A binder for this site on Galectin-3 from Coprinopsis cinerea has to satisfy two kinds of chemistry at once. The target's strands expose aromatic and aliphatic side chains among polar ones, and the neighbouring loops carry charges of both signs. Covering nonpolar surface is generally favorable, but any polar or charged group covered along with it gives up water and needs a partner in return.

The target sequence is: MFHILRLESTVDLSEPLKDNGIIVFQSDKLDLEPSPNLGPTGIDNTNVNLINAKGDVLLHIGIRRRENAFVFNSIPYGESRGPEERIPLEGTFGDRRDPSITIFDHPDRYQIMIDYKTVYYYKKRLEGRCEKVSYKINEGQTPPFSDVLGVTVLYFANVMPRAN

The starting design, an 81-residue minibinder, is: MDEEIVESSFEQVKELLGEDIEKLTDNVKLRAFLDPEGEKAYLLSVRYHDLDTNKNYRLIVLGKIEDGKPVVKSYSDYPID

This is the structural model for those sequences.
Amino acid sequence: MFHILRLESTVDLSEPLKDNGIIVFQSDKLDLEPSPNLGPTGIDNTNVNLINAKGDVLLHIGIRRRENAFVFNSIPYGESRGPEERIPLEGTFGDRRDPSITIFDHPDRYQIMIDYKTVYYYKKRLEGRCEKVSYKINEGQTPPFSDVLGVTVLYFANVMPRAN
Amino acid sequence: MDEEIVESSFEQVKELLGEDIEKLTDNVKLRAFLDPEGEKAYLLSVRYHDLDTNKNYRLIVLGKIEDGKPVVKSYSDYPID
């Protein structure tokens, strides 16, 4: 399954993410130099999000270049964000041209991989299946990734010839 | 061996696609991990050129190591030019 995800957009997956599904966010470029302008928020924040049917953000992955951090969180629809979980950004991305963020959906947690290397396990806080993904940035900033991400959904299954 | 996994995975996908494709050698990414049952799996990202369309594609492969050999379980590709 493949989707095009533009900056500042939300895309419906073709179906709700099944158990043991893998989502890959793929960029054509990486710029870890912090945004020169922070805009009104004062926070360098580009993020991808997994969203359920109710509009809950099941998993927020924020890239905070000025803070040297990935920030993970969940946000129930219509409510404030929960407590942040953080890891260092430094040393996670290997290739400057084709960076990726990958999420492996376990029953009780998300396995988060940067350039396919596992960097964190995030315990699920909210129920429901991921039905939408989004790519957002704080106002007035320049993102670390391309303006368009490729989104691939994969399952462990017997392979079939590609449908035309 | 990483190189062996990359080459075998690409040849399996080439056979499944039934197309004249050539693997590109830059920006190949391969990472092994354990699946939920504790068995060895891998993700591969590689680019290829299709001789019929004259376009470049990104290929993402999900596979397992079975009896010491890479076995492709799922894949997806999309044009990048």

All structures and binding effects described here are computed, and none has been measured.

The binder meets the target mainly through its own strands. Binder F33 and L62 cover a nonpolar area that includes target I22, F104, L154 and F156, while binder K29 and R58 form salt bridges with target D115 and D98, respectively. Each step makes one or more replacements in the parent, the best design so far, and is judged against it. Replacements always refer to the binder.

## Step 1: Y75F

Y75F, in strand 5, is predicted to impair binding. The tyrosine rests against target V159, and phenylalanine, which lacks the hydroxyl, also reaches M160 and P161. Elsewhere, binder L43 loses contact with target Y116, although binder R31 and S45 gain hydrogen bonds to it. These mixed changes offer no clear cause, and the starting design remains the parent.

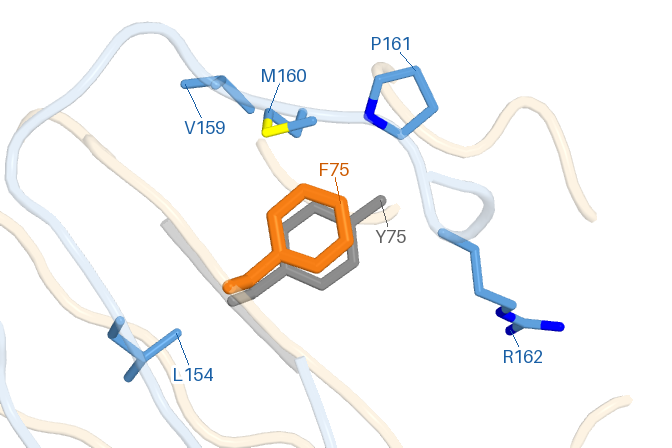
Y75F near target V159, M160 and P161, with the old side chain gray, the new one orange and target residues blue. Each close-up shows one of several predicted models, with close polar atoms joined by dashes; the text counts only contacts that most of the models share.

## Step 2: P36S

The loop replacement P36S gives a slight predicted gain. Proline lies against target N20 and F104, whereas serine hydrogen-bonds to N20 and touches H106. A small hydroxyl side chain plausibly suits the asparagine amide better than a nonpolar ring does. P36S is carried forward.

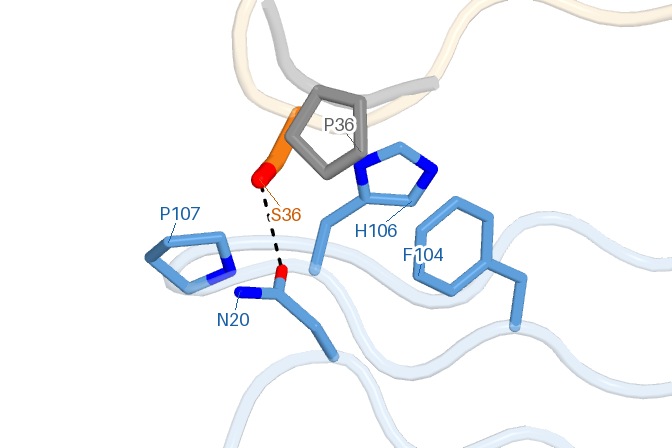
P36S beside target N20, F104, H106 and P107.

## Step 3: S8Q

Computed binding is essentially unchanged by S8Q. Neither side chain makes a lasting target contact from this position in helix 1, so the longer amide appears to have nothing to engage. The parent keeps S8.

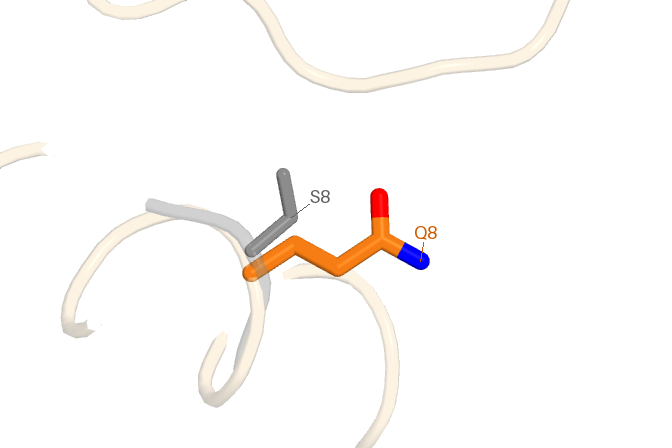
S8Q, with no target residue near enough to be drawn.

## Step 4: K73V/S76F

The strand 5 pair K73V/S76F is predicted to bind worse. Lysine lies along target F156 and A157 and hydrogen-bonds to N158, while the shorter valine only grazes the first two. Phenylalanine at 76 settles against target F2 and T152, which serine hardly reaches. Losing the lysine's contacts may outweigh the new packing, but the two effects cannot be separated. Neither replacement is kept.

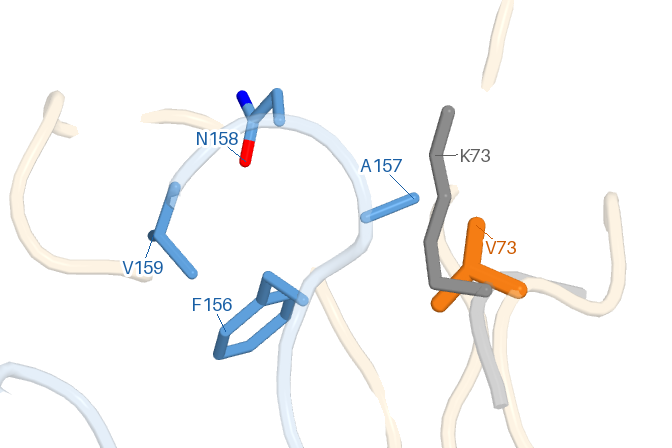
K73V near target F156, A157 and N158.

## Step 5: S74A/Y75F

S74A/Y75F leaves predicted binding about level. Alanine keeps the serine's contact with target L154 but gives up its hydrogen bond to the Y155 backbone. At 75, either ring only brushes target L154 and V159. The hydrogen bond seems dispensable, unless the two replacements offset each other. The parent stays as it is.

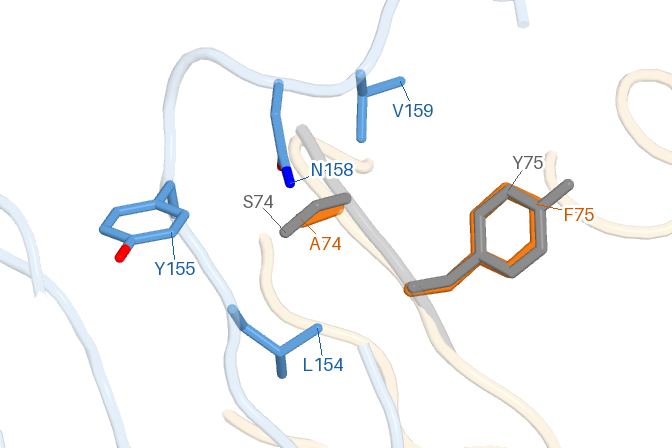
S74A/Y75F alongside target L154, Y155 and V159.

## Step 6: R31V/Y75F

With R31V/Y75F, computed binding goes up. Arginine in strand 2 lies against target Y116 and K117. Valine keeps the Y116 contact and removes a positive charge from the neighbourhood of the lysine, which may be the benefit. Binder F75 has only a glancing contact with target L154. The earlier results with Y75F point toward valine as the cause, though this step does not isolate it. Both replacements enter the parent.

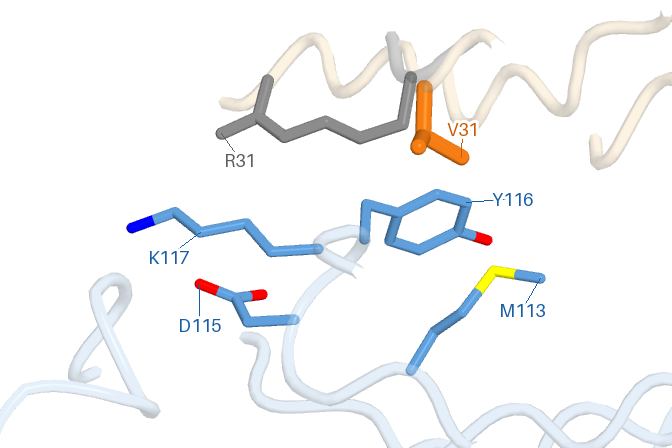
R31V facing target M113, Y116 and K117.

## Step 7: L30V

L30V, also in strand 2, is predicted to improve binding. Both leucine and valine scarcely meet target Y116, so direct contact does not explain the gain. Nearby, binder F33 exchanges target F156 for M113, and the backbone of binder S36 gains a hydrogen bond to target N20. Valine is β-branched and favors strands, so it may adjust how this segment sits. It is carried forward.

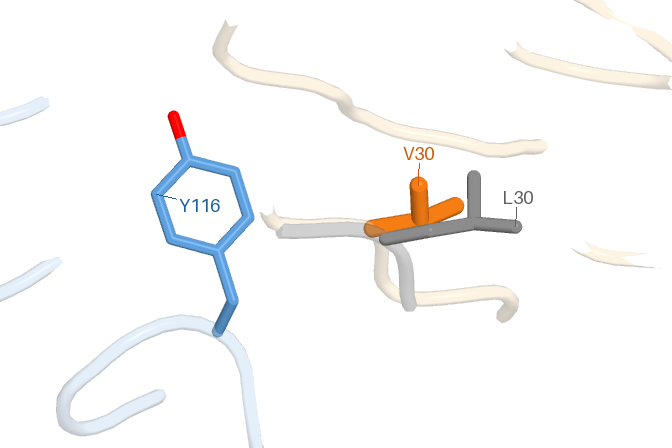
L30V near target Y116.

## Step 8: E15D

E15D, in helix 1, brings a predicted loss. Glutamate lies against target R162 and hydrogen-bonds to it through the binder backbone, whereas aspartate holds no steady contact. Binder L16 also loses target V159. Since the charge is the same, the likely causes are aspartate's shorter reach and its weaker preference for helices. E15 stays.

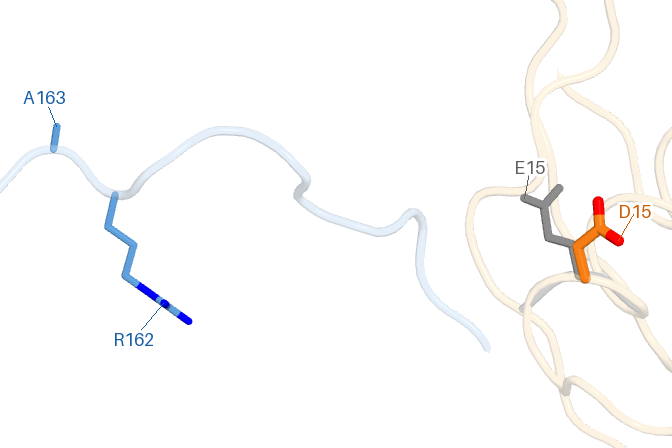
E15D next to target R162 and A163.

## Step 9: K40E

The charge reversal K40E makes no appreciable difference to predicted binding. Neither residue engages the target steadily from this strand 3 position, which probably explains the tolerance. Helix 1 gains contacts with target P161 and R162 without evident benefit, and the replacement is not adopted.

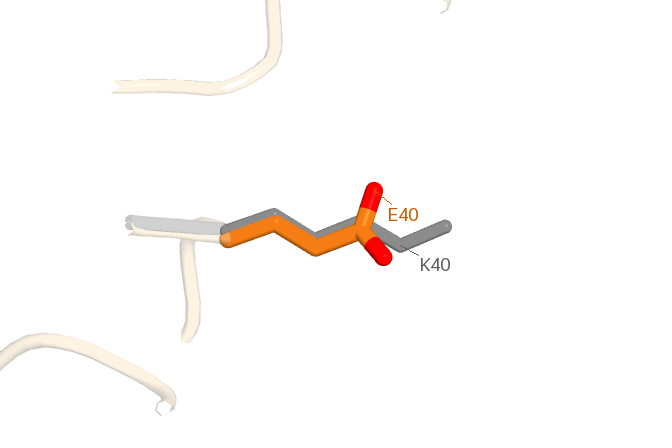
K40E, with no target residue within drawing distance.

## Step 10: S36P/R58L

S36P/R58L is predicted to bind far worse. Proline contacts target F104 and H106 but loses the hydrogen bonds that serine makes to N20. In strand 4, arginine lies against target Q26 and forms a salt bridge with D98, while leucine touches F2 instead. Polar pairings thus disappear in separate regions, and either loss could contribute. The pair is discarded.

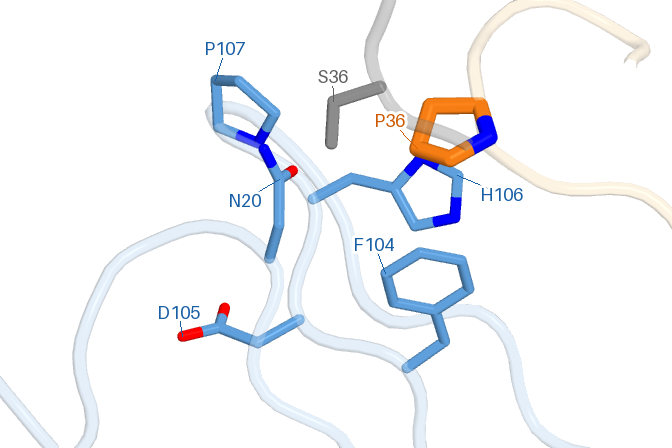
S36P among target N20, F104, H106 and P107.

## Step 11: V31R

Restoring arginine with V31R makes computed binding go down. Valine sits against target M113 and Y116. Arginine keeps Y116 but leaves M113 and brings its charge close to target K117. Because F75 is unchanged, this reversal isolates position 31 and supports a benefit from valine itself, probably through nonpolar packing without a nearby like charge. V31 is retained.

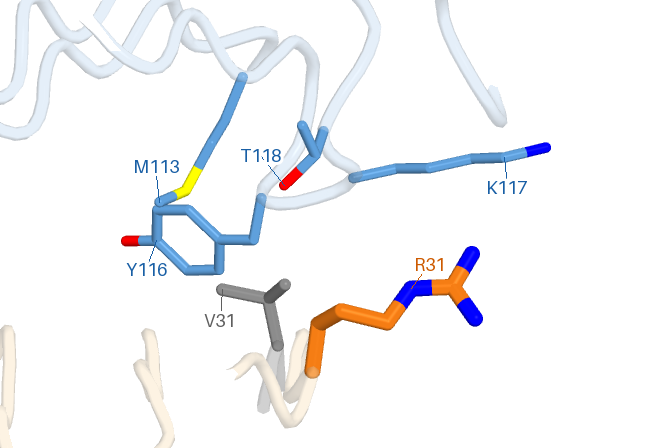
V31R beside target M113, Y116 and K117.

## Step 12: S36W

S36W causes a large predicted loss. Tryptophan still hydrogen-bonds to target N20 and spreads onto F104 and V159, but the binder's backbone bond to N20 and the contact with P107 disappear. Binder N27 also lets go of target D98. The bulky ring may displace the loop and disturb the wider fit, which a side-chain hydrogen bond does not make up for. Serine stays.

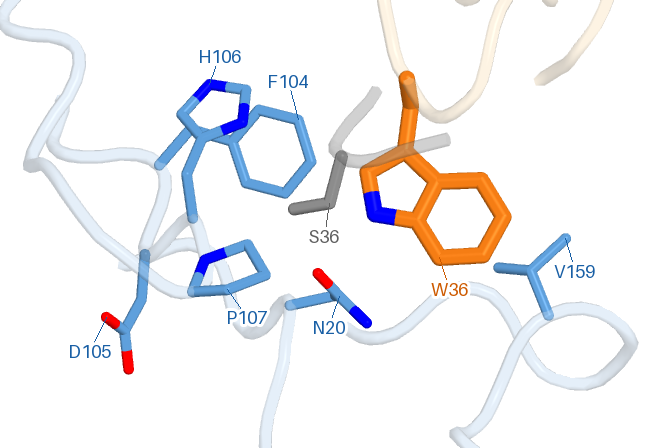
S36W near target N20, F104, P107 and V159.

## Step 13: S74N

S74N is predicted to bind about as well as the parent. Asparagine preserves the serine's hydrogen bond to the backbone of target Y155 and adds contact with L154, while binder K73 loses target A157. One small polar residue appears to stand in for another, and the parent keeps S74.

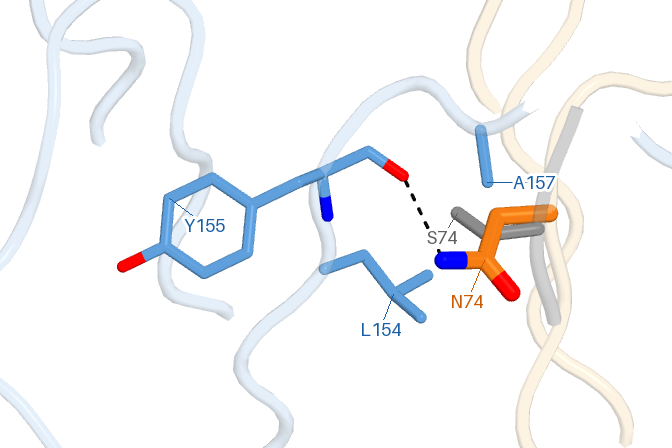
S74N alongside target L154, Y155 and A157.

## Step 14: V31A/S74A

Computed binding holds roughly steady with V31A/S74A. Alanine at 31 retains target Y116 but no longer reaches M113, and alanine at 74 forfeits the hydrogen bond to target Y155. Barring compensation between them, this suggests that being small and uncharged matters more at 31 than touching M113. Neither replacement is carried forward.

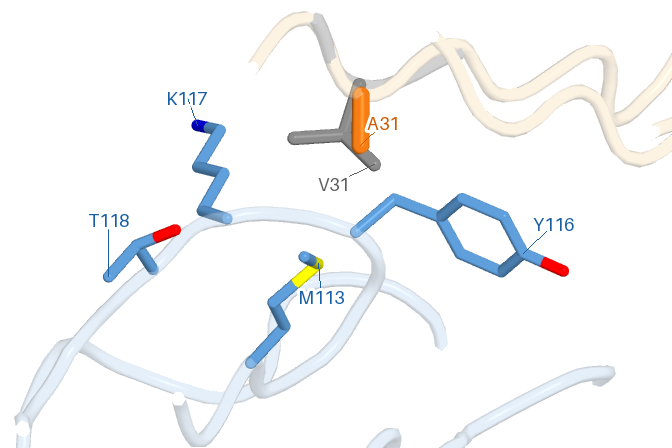
V31A facing target M113, Y116 and K117.

## Step 15: V31E

V31E is inferior to the parent by the score. Glutamate keeps the valine's contacts with target M113 and Y116, reaches K117 and hydrogen-bonds to T118. However, binder K29 loses its hydrogen bond to the backbone of target D98. With both arginine and glutamate disfavored, repulsion from K117 cannot be the whole explanation. A long, charged side chain may be costly to strip of water beside M113 and Y116. Valine remains.

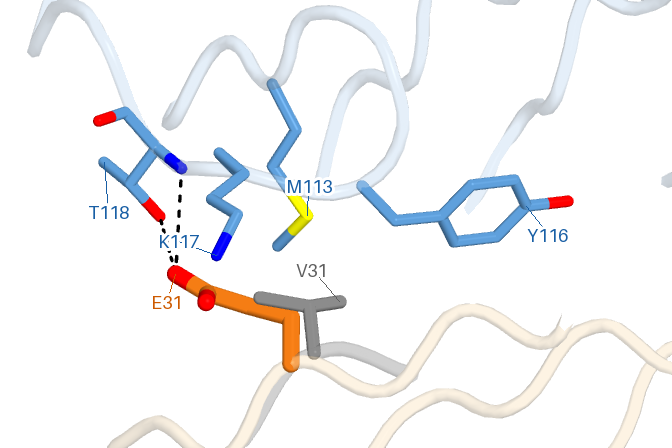
V31E against target M113, Y116, K117 and T118.

## Step 16: R58L

R58L alone sends computed binding sharply down. Leucine keeps the arginine's contact with target Q26 but cannot replace its salt bridge to D98, and binder N27 no longer rests against D98 either. The charge pair is therefore likely to be a major anchor, and its removal could account for much of the loss in step 10. R58 is kept.

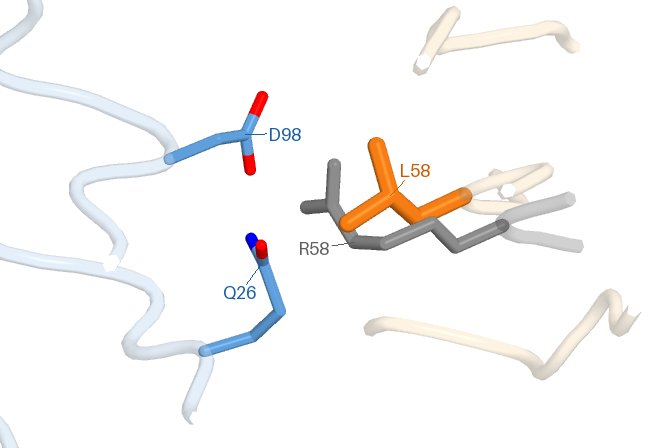
R58L opposite target Q26 and D98.

## Step 17: L34N/I60K

L34N/I60K yields neither a clear predicted gain nor a loss. Position 34 stays at the fringe of target H106 and Q111 with either residue. At 60, in strand 4, lysine preserves the isoleucine's contacts with target V24 and T152, presumably through its methylene groups, and adds a hydrogen bond to Q26. That bond may only repay the cost of partly burying a charge. The parent is unchanged.

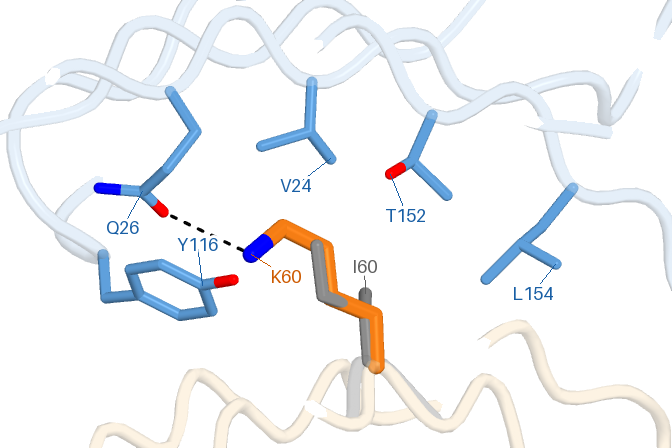
I60K near target V24, Q26 and T152.

## Step 18: F75M

F75M is predicted to impair binding. Phenylalanine only skims target L154, and methionine makes similarly faint contact with L154 and V159, so the contacts leave the loss unexplained. A rigid ring might support the binder's own fold better than a flexible chain. F75 stays.

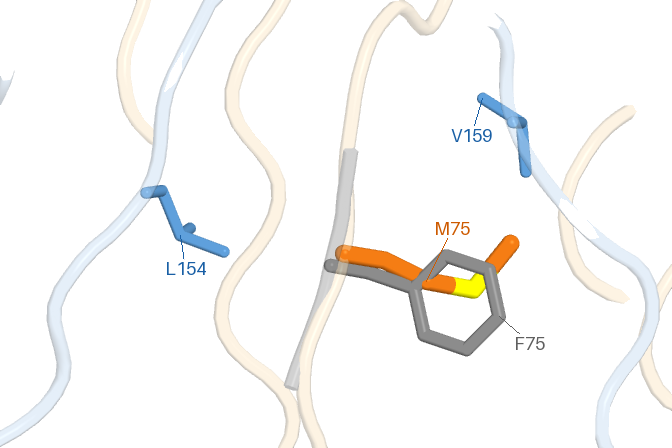
F75M beside target L154 and V159.

## Step 19: S36P

S36P on its own gives a predicted loss. Proline touches target N20, F104, H106 and P107, but it has neither a hydroxyl nor a backbone NH, and the serine's hydrogen bonds to N20 vanish. As in step 2, hydrogen bonding by a small residue seems to suit this loop better than broader contact. The replacement is not kept.

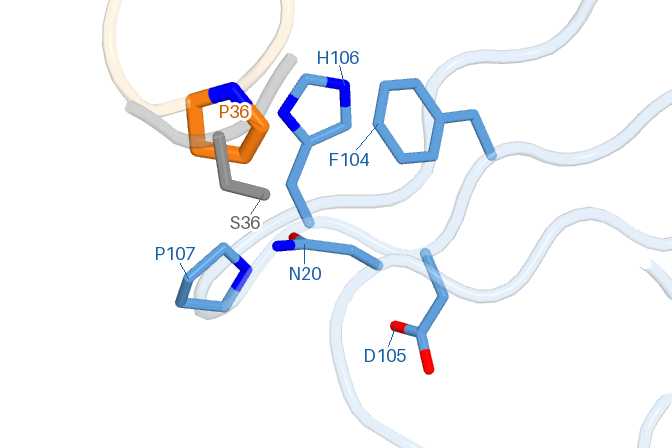
S36P next to target N20, F104, H106 and P107.

## What the target favors

The best design is the parent established in step 7, which carries L30V/R31V/P36S/Y75F. It is predicted to bind far better than the starting design, and its interface is modelled with confidence.

Its sequence is: MDEEIVESSFEQVKELLGEDIEKLTDNVKVVAFLDSEGEKAYLLSVRYHDLDTNKNYRLIVLGKIEDGKPVVKSFSDYPID

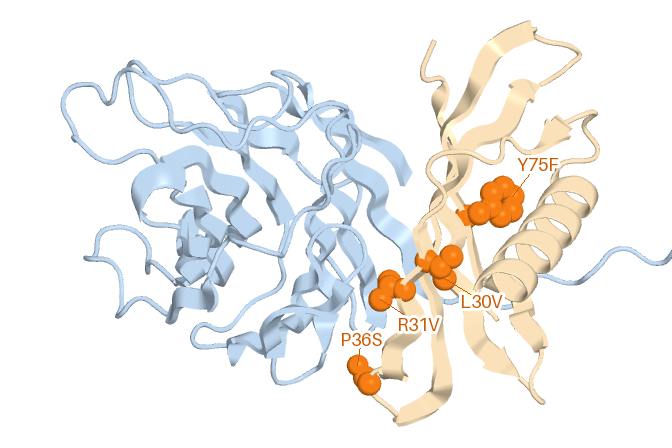
The whole final complex, with the target pale blue, the binder pale orange and the side chains that differ from the start as orange spheres.

The predictions favor a nonpolar face held in place by specific polar pairings. Binder F33 covers target F104 and M113, binder L43 meets target I22 and Y116, and binder L62 lies across target L154, Y155 and F156. Binder K29 pairs with target D115. These positions are never varied, so their importance is inferred from the modelled structure alone.

Among the varied positions, the predictions most clearly favor arginine at 58 to pair with target D98, serine at 36 to hydrogen-bond with target N20, and a small nonpolar residue at 31 beside target M113 and Y116. They also prefer glutamate to aspartate at 15, near target R162. Valine is preferred to leucine at 30 and phenylalanine to methionine at 75, apparently for indirect reasons, although phenylalanine shows no advantage of its own over tyrosine. Positions 8, 40 and 74 tolerate the replacements tried.

The choices to avoid, by these predictions, are removing the charge at 58, placing proline or a bulky ring at 36, putting a long side chain of either charge at 31, and combining K73V with S76F. Added contact alone is a poor guide on this surface, where the favored designs keep the pairings with target D98 and N20 intact.